Nanobody substitutions against a RelE/ParE family toxin

The target is a type II toxin-antitoxin system RelE/ParE family toxin from a Flavobacteriales bacterium.

Target sequence: MTLEVSTSARQRLLGIWKRIRDGSSVERAEKVEERLLLRANELLAEPLKGPPEPHLAELNEGHRFLLLGRYKIIYRIIGEVIHITDFFDTKQHPSRMRG

Starting nanobody: QVQLVESGGGLVQAGGSLRLSCGASGTIFILEEMGWYRQASGKQRELVASINSLHETKYADSVKGRFTISRDNAKNTVYLQMNSLKPEDTAVYYCKATYLIARGEIDYWGQGTQVTVSS

Co-folded model of the target and the binder:
């Protein structure tokens, strides 16, 4: 299994990093980034760990999520690749979630 | 931080084979790509082979059909199987790993392993 991070998920991760940097510090932004990426790496050993994502169920594409604090890591599995499609801030409306 | 540990180099006669391996340790970032580069004495470092997170491979023209890159994802280890070795394959072989971070990508390099092909 490998992890592939979509272009849109990369943009979301950068957005989270920038918001925390601006609201707190670079050090805090890097710590949150580290925790998100460590959480995502858990999927390499346990790809089915996250439950189905109810907000994306109508896509019928097998989206799952992991929680880290207020954030969801949205992903789906295609063959031997775990595709991360979003780093979603749960304070945002669920319609902004990317699949 | 990430450390890359290369092994499998050595001296081999032309026509022989070697298998290089490179293990990545200390990873807190997402691994996107691993590959092998080589540098012969007095020459620039060149790509030999790479493999990304989509399992897509690239090879230098000079090694196609002779070298095979593969990856053991459970061990975060990349291998280079080198067959039908020629004296012109003599070089220091470097492992490279590319990781995702929020602000883009970070590359890490191994210290290199010598491959010497005698005629």
């Amino acid at each position: 299994m490998t992890l592939e991070v979509s272009t849109s998920a990369r943009q979301r991760l950068l957005g989270i990093w920038k918001r925390i940097r601006d609201g707190s510090s670079v050090e805090r932004a890097e710590k949150v980034e580290e925790r998100l990426l460590l959480r995502a790496n858990e999927l390499l050993a346990e790809p089915l760990k996250g439950p189905p994502e109810p907000h994306l169920a109508e896509l019928n594409e097998g989206h799952r999520f992991l929680l880290l604090g207020r954030y969801k890591i949205i992903y789906r599995i295609i063959g031997e690749v775990i595709h991360i499609t979003d780093f979603f801030d749960t304070k945002q409306h669920p319609s902004r979630m990317r699949g | 931080q990430v450390q890359l540990v290369e092994s499998g180099g050595g001296l081999v006669q032309a026509g022989g084979s070697l298998r290089l391996s490179c293990g990545a340790s200390g990873t807190i970032f997402i691994l996107e790509e691993m590959g092998w580069y080589r540098q012969a004495s007095g020459k620039q470092r060149e790509l030999v082979a790479s493999i990304n997170s989509l399992h897509e491979t690239k090879y230098a023209d000079s090694v196609k059909g002779r070298f095979t890159i593969s990856r053991d994802n459970a061990k975060n280890t990349v291998y280079l199987q080198m067959n039908s070795l020629k004296p012109e394959d003599t070089a220091v072989y470097y492992c490279k790993a590319t990781y995702l971070i929020a602000r883009g990508e970070i590359d890490y390099w191994g210290q290199g392993t010598q491959v010497t092909v005698s005629s």

All structures and binding changes here come from a computational model that evaluates predicted interfaces, and none is measured.

Trial 1 makes A102E in the binder's CDR3 (numbering is sequential along each chain), and the calculation strongly disfavors it. Ala102 nestles against target Leu13, Trp17 and Glu33, with a backbone hydrogen bond to Glu33. The variant cannot be placed reliably, perhaps because glutamate crowds this site and brings a negative charge next to Glu33. The starting design remains the incumbent.

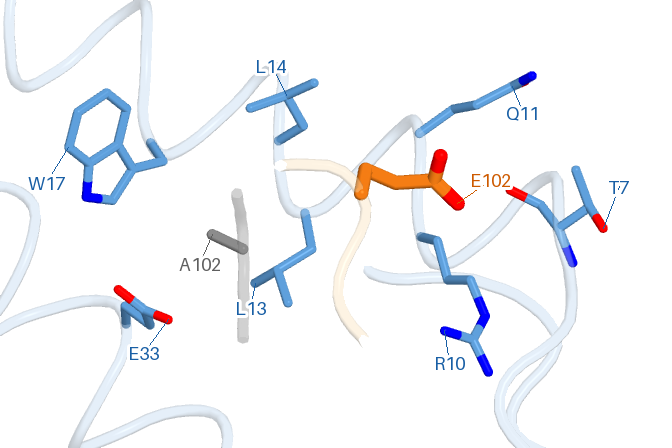
A102E overlaid on the earlier pose near target Leu13, Trp17 and Glu33, with the old side chain gray, the new one orange and target residues blue. Here and below, any dashes link polar atoms that lie close in one sampled model; only those that persist from model to model count as bonds in the text.

Trial 2 makes I28H in CDR1, and predicted affinity increases. Like isoleucine, histidine lies against target Glu34 and Leu38, but it adds a backbone hydrogen bond to Asn41 on the same helix. That bond may outweigh the contact that binder Phe29 loses with target Leu37. The variant becomes the incumbent.

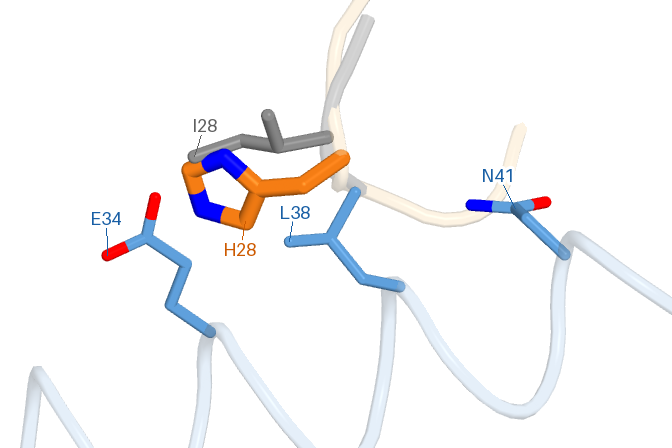
I28H beside target Glu34, Leu38 and Asn41.

In trial 3, R103G in CDR3 is predicted to be severely damaging. Arg103 rests on target Trp17 and forms a salt bridge with Glu30. Glycine can do neither and may loosen the loop, which could explain why no dependable binding mode emerges.

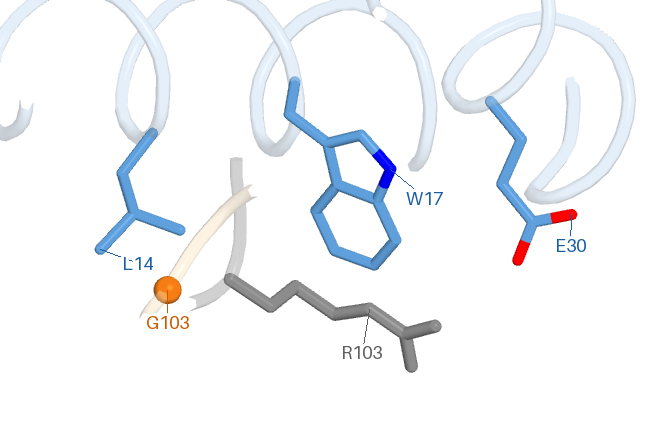
R103G with target Leu14, Trp17 and Glu30.

Trial 4 introduces F29D in CDR1, and predicted affinity is much lower. Phe29 forms a backbone hydrogen bond to target Asn41, whereas the variant's placement is uncertain. Aspartate could in principle keep that bond, so the cost may lie in loop shape or in putting a negative charge near an acidic stretch of helix.

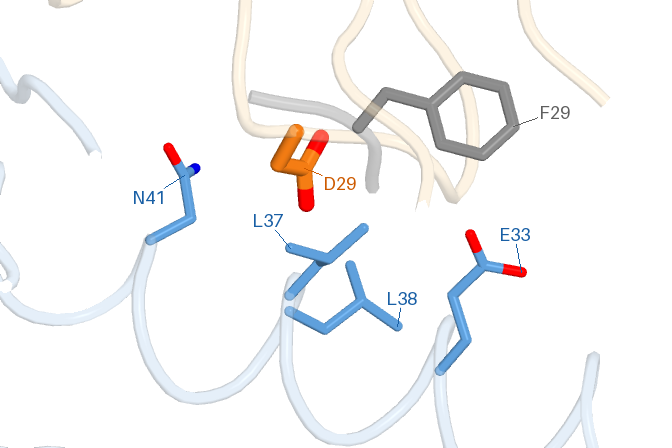
F29D near target Glu33, Leu37 and Asn41.

Trial 5, E32N/I101L, is strongly disfavored by the calculation. In the incumbent, CDR1 Glu32 forms a salt bridge with target Arg10, while CDR3 Ile101 only grazes target Leu13, Glu33 and Leu37. The variant yields no trustworthy complex. A shorter, neutral asparagine may fail to engage Arg10, though the substitutions are not tested separately.

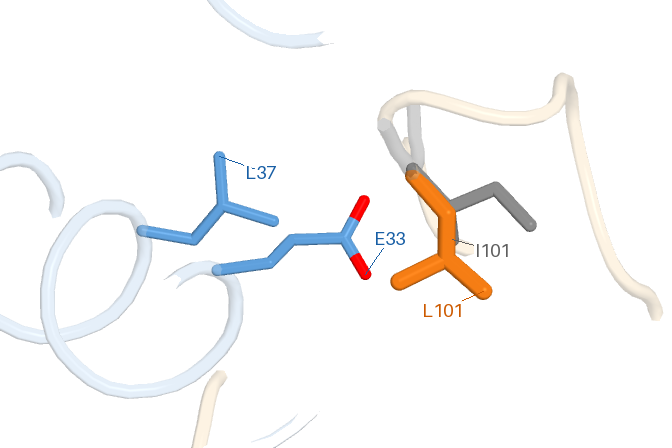
I101L beside target Glu33 and Leu37.

With L31Y/S53K in trial 6, predicted affinity decreases sharply. CDR2 Ser53 hydrogen bonds to Thr2, Leu3 and Glu4 along a target strand. Lysine trades these bonds for a salt bridge to Glu4 and comes close to the like charge of target Arg10. In CDR1, Leu31 brushes target Leu3, but tyrosine finds no steady partner. Binder His28, Phe29 and Leu54 also lose contacts, suggesting a wider disturbance.

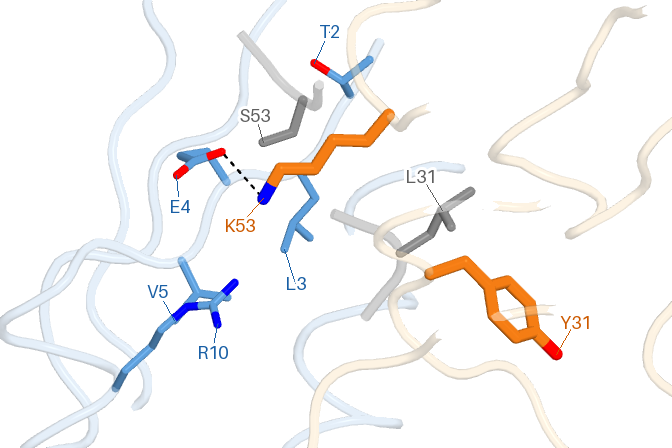
L31Y/S53K with target Thr2, Leu3, Glu4 and Arg10.

Trial 7 makes L100Q in CDR3, which is predicted to be deleterious. Leucine sits against target Val5 and Arg10. Glutamine stays against Arg10 and hydrogen bonds to it but leaves Val5, while binder Asn73 gains contact with target Met1. The nonpolar contact appears to be worth more than these gains.

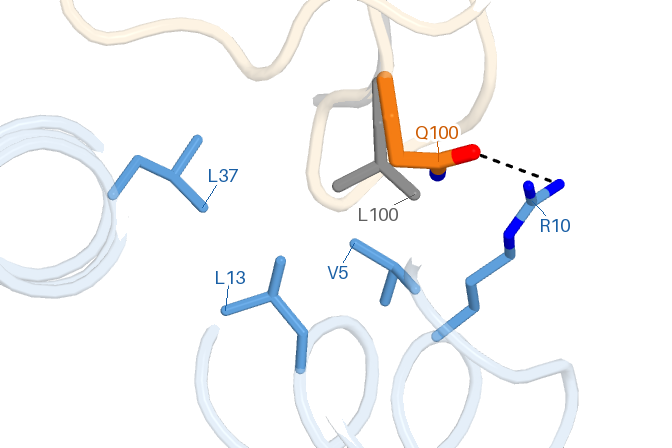
L100Q near target Val5 and Arg10.

Trial 8 brings F29L/E32Q into CDR1, and the pair is predicted to be beneficial. Leu29 keeps the backbone hydrogen bond to target Asn41, and Gln32 replaces the salt bridge to target Arg10 with a hydrogen bond. Position 32 evidently needs no charge, but the contacts do not explain the gain or assign it to either substitution. Both enter the incumbent.

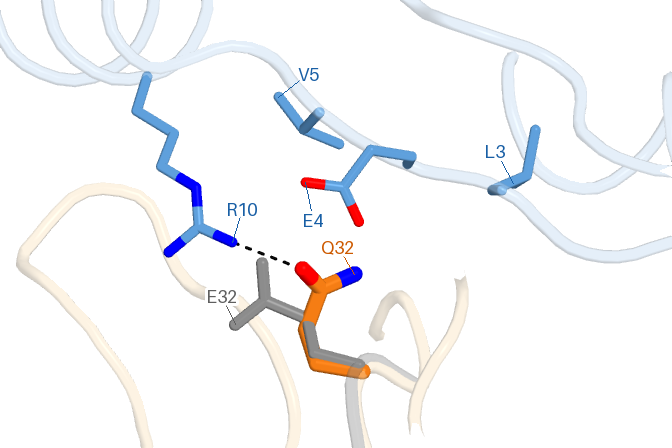
E32Q with target Leu3, Glu4, Val5 and Arg10.

For I30F/A102V in trial 9, predicted affinity is far lower. CDR1 Ile30 fits against target Leu3, Val5 and Leu37, a hydrophobic patch spanning strand and helix, and Ala102 sits by target Leu13 and Trp17. The model finds no convincing arrangement for the variant. Both replacements are nonpolar but larger, so crowding at either site is plausible.

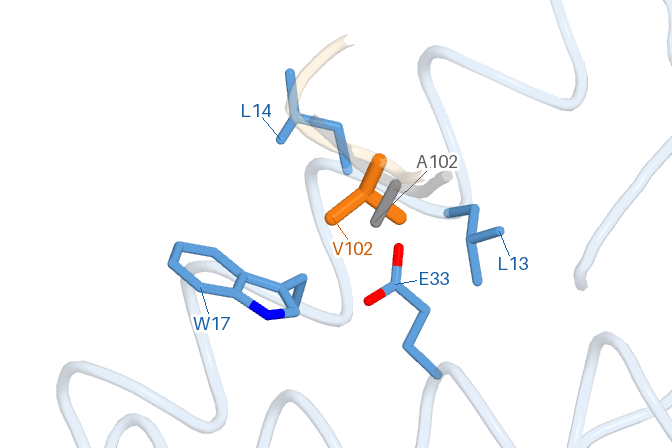
A102V among target Leu13, Leu14, Trp17 and Glu33.

Trial 10 makes S53M in CDR2, and the calculation heavily disfavors it. Methionine touches target Thr2 but gives up serine's hydrogen bonds to Thr2 and Glu4. Binder Asn73 gains contact with Thr2, while His28 loses contact with target Leu37. Together with trial 6, this suggests that the strand suits a small hydrogen-bonding partner.

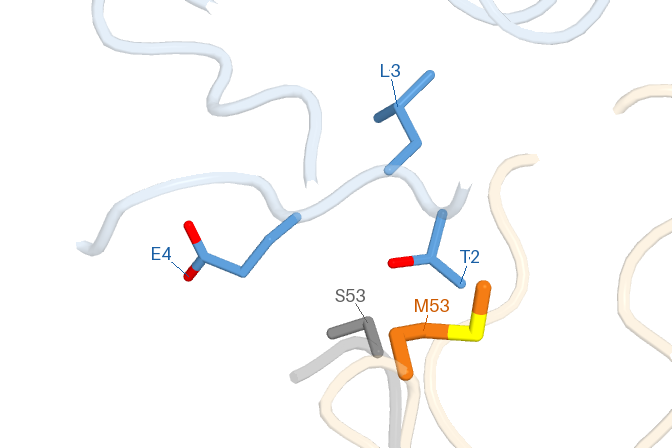
S53M beside target Thr2, Leu3 and Glu4.

In trial 11, I30G/E105N is predicted to be highly deleterious. Glycine removes the side chain that covers target Leu3, Val5 and Leu37, and asparagine cannot reproduce the salt bridge from CDR3 Glu105 to target Arg10. Either loss could explain why the variant has no well-defined placement.

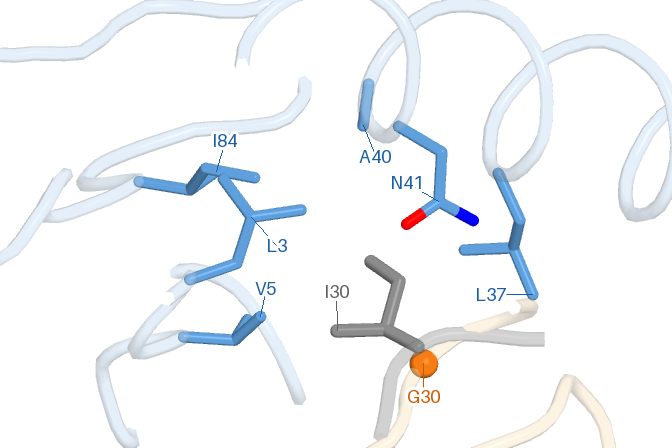
I30G overlaid on the earlier pose near target Leu3, Val5 and Leu37.

Trial 12 makes H28N in CDR1, and predicted affinity decreases. The incumbent's His28 lies across target Glu34, Leu37 and Leu38. Asparagine hydrogen bonds to Glu34 and still meets Leu38, but loses Leu37 and the backbone bond to target Asn41. A ring seems to cover this helix face better than a small amide.

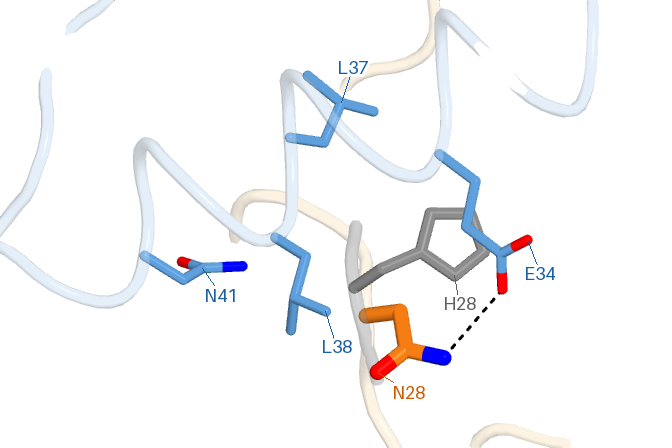
H28N with target Glu34, Leu37, Leu38 and Asn41.

Trial 13, H28I/H55F, is predicted to be very damaging. Returning to isoleucine forfeits contact with target Leu37 and the bond to Asn41. In CDR2, Phe55 keeps histidine's contacts with target Thr2 and Glu80 and adds Val81, but loses the hydrogen bond to Thr2. Trial 2 suggests that the reversion contributes, while the share of H55F is unknown.

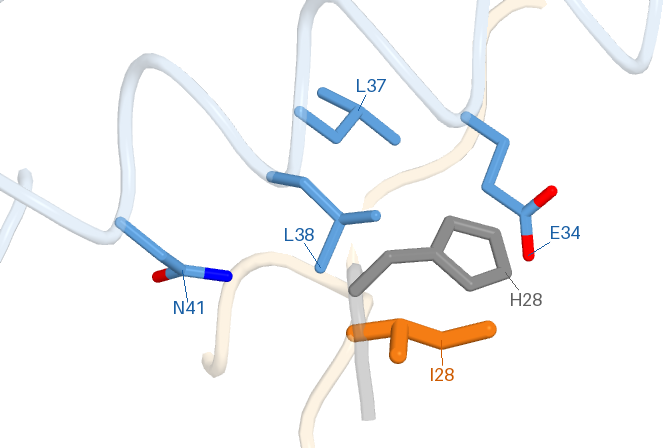
H28I near target Glu34, Leu37, Leu38 and Asn41.

Trial 14 introduces L54F/L100A, and predicted affinity decreases steeply. CDR2 Leu54 leans on target Glu4, and CDR3 Leu100 on target Val5 and Arg10. The variant's position is too uncertain to read new contacts. Shortening Leu100 probably removes useful packing, in line with trial 7, though the bulkier Phe54 may also interfere.

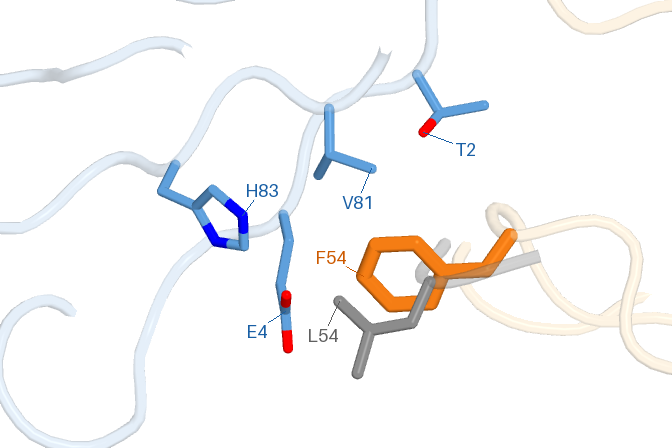
L54F with target Thr2, Glu4, Val81 and His83.

Trial 15 combines L29H/A102H, which the calculation disfavors by a wide margin. His29 preserves the backbone bond to target Asn41. His102 keeps its contacts with target Trp17 and Glu33 and adds a hydrogen bond to Glu33, but leaves Leu13. Binder Arg103 also parts from Trp17, and binder His28 from target Leu37, as though the larger residue at 102 displaces the loops.

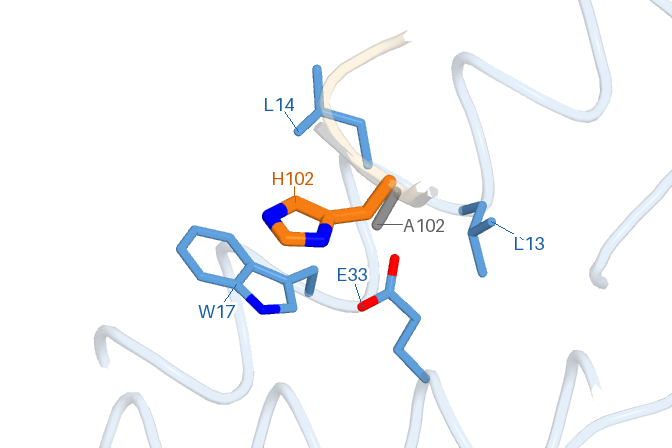
A102H among target Leu13, Trp17 and Glu33.

With H55K/A102I in trial 16, predicted affinity is much lower. His55 normally meets target Thr2 and Glu80, and Ala102 sits beside target Trp17, but the variant gives no credible complex. Crowding at 102 would fit every replacement tried there, although a cost from Lys55 cannot be excluded.

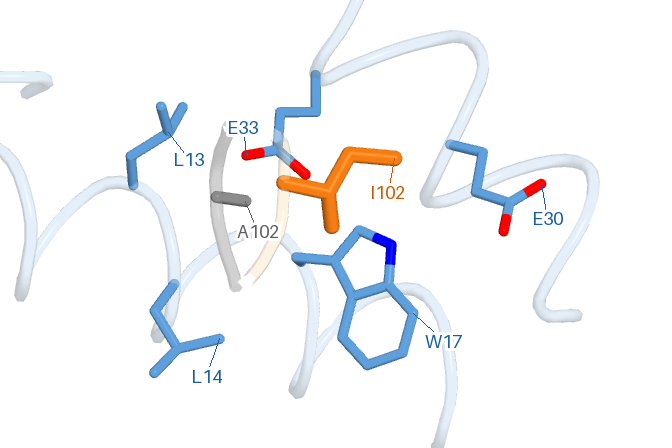
A102I near target Leu13, Trp17, Glu30 and Glu33.

Trial 17 makes H28F/I101L, which is predicted to be advantageous. Phe28 retains histidine's contacts with target Glu34, Leu37 and Leu38 and the backbone bond to Asn41. Leu101, like isoleucine, only skims target Leu13 and Glu33, and now brushes Leu37 too. A more hydrophobic ring may suit the helix's leucines, but the contacts change little and neither substitution is isolated. Both are carried forward.

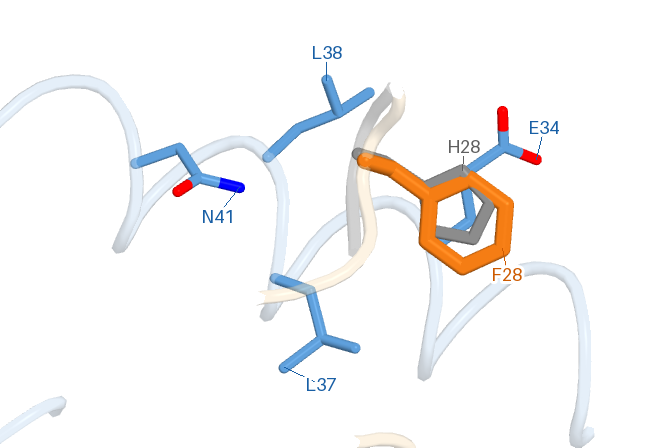
H28F beside target Glu34, Leu37, Leu38 and Asn41.

The best design overall is this incumbent, I28F/F29L/E32Q/I101L relative to the start, and its predicted affinity is far higher than the starting design's. Its interface is modelled with confidence.

Final nanobody: QVQLVESGGGLVQAGGSLRLSCGASGTFLILQEMGWYRQASGKQRELVASINSLHETKYADSVKGRFTISRDNAKNTVYLQMNSLKPEDTAVYYCKATYLLARGEIDYWGQGTQVTVSS

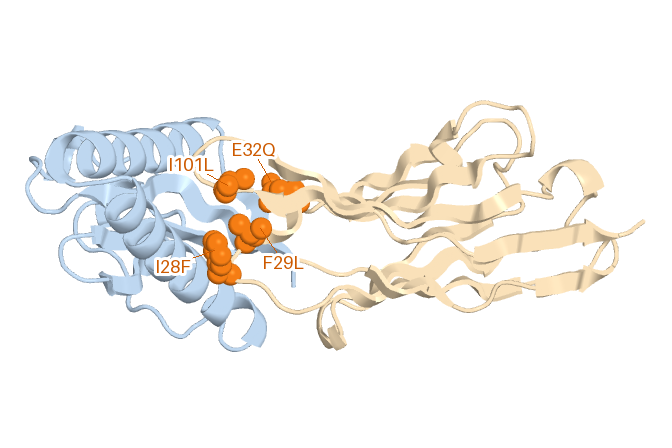
The whole final complex, with the target pale blue, the binder pale orange and side chains that differ from the start as orange spheres.

The predictions favor a binder that covers the target's hydrophobic helix faces while hydrogen bonding to its N-terminal strand. In CDR1, that means an aromatic ring at 28 over target Leu37 and Leu38, backbone bonds from 28 and 29 to Asn41, and isoleucine at 30 against Leu3, Val5 and Leu37. Leucine at 29 and glutamine at 32, which hydrogen bonds to target Arg10, are favored as a pair. In CDR2, small, polar Ser53 bonds to target Thr2 and Glu4, supported by Leu54 and His55. In CDR3, the calculation favors nonpolar Leu100 against target Val5, compact Ala102 beside target Leu13 and Trp17, and long Arg103 over Trp17, while binder Glu105 pairs with target Arg10.

The predictions argue against larger side chains at binder positions 53 and 102, aspartate at 29, glycine at 103, and exchanging packing for an amide's hydrogen bond at 28 or 100. The preferences at 30, 31, 32, 54, 55, 101 and 105 are less certain, because those positions change only alongside another substitution.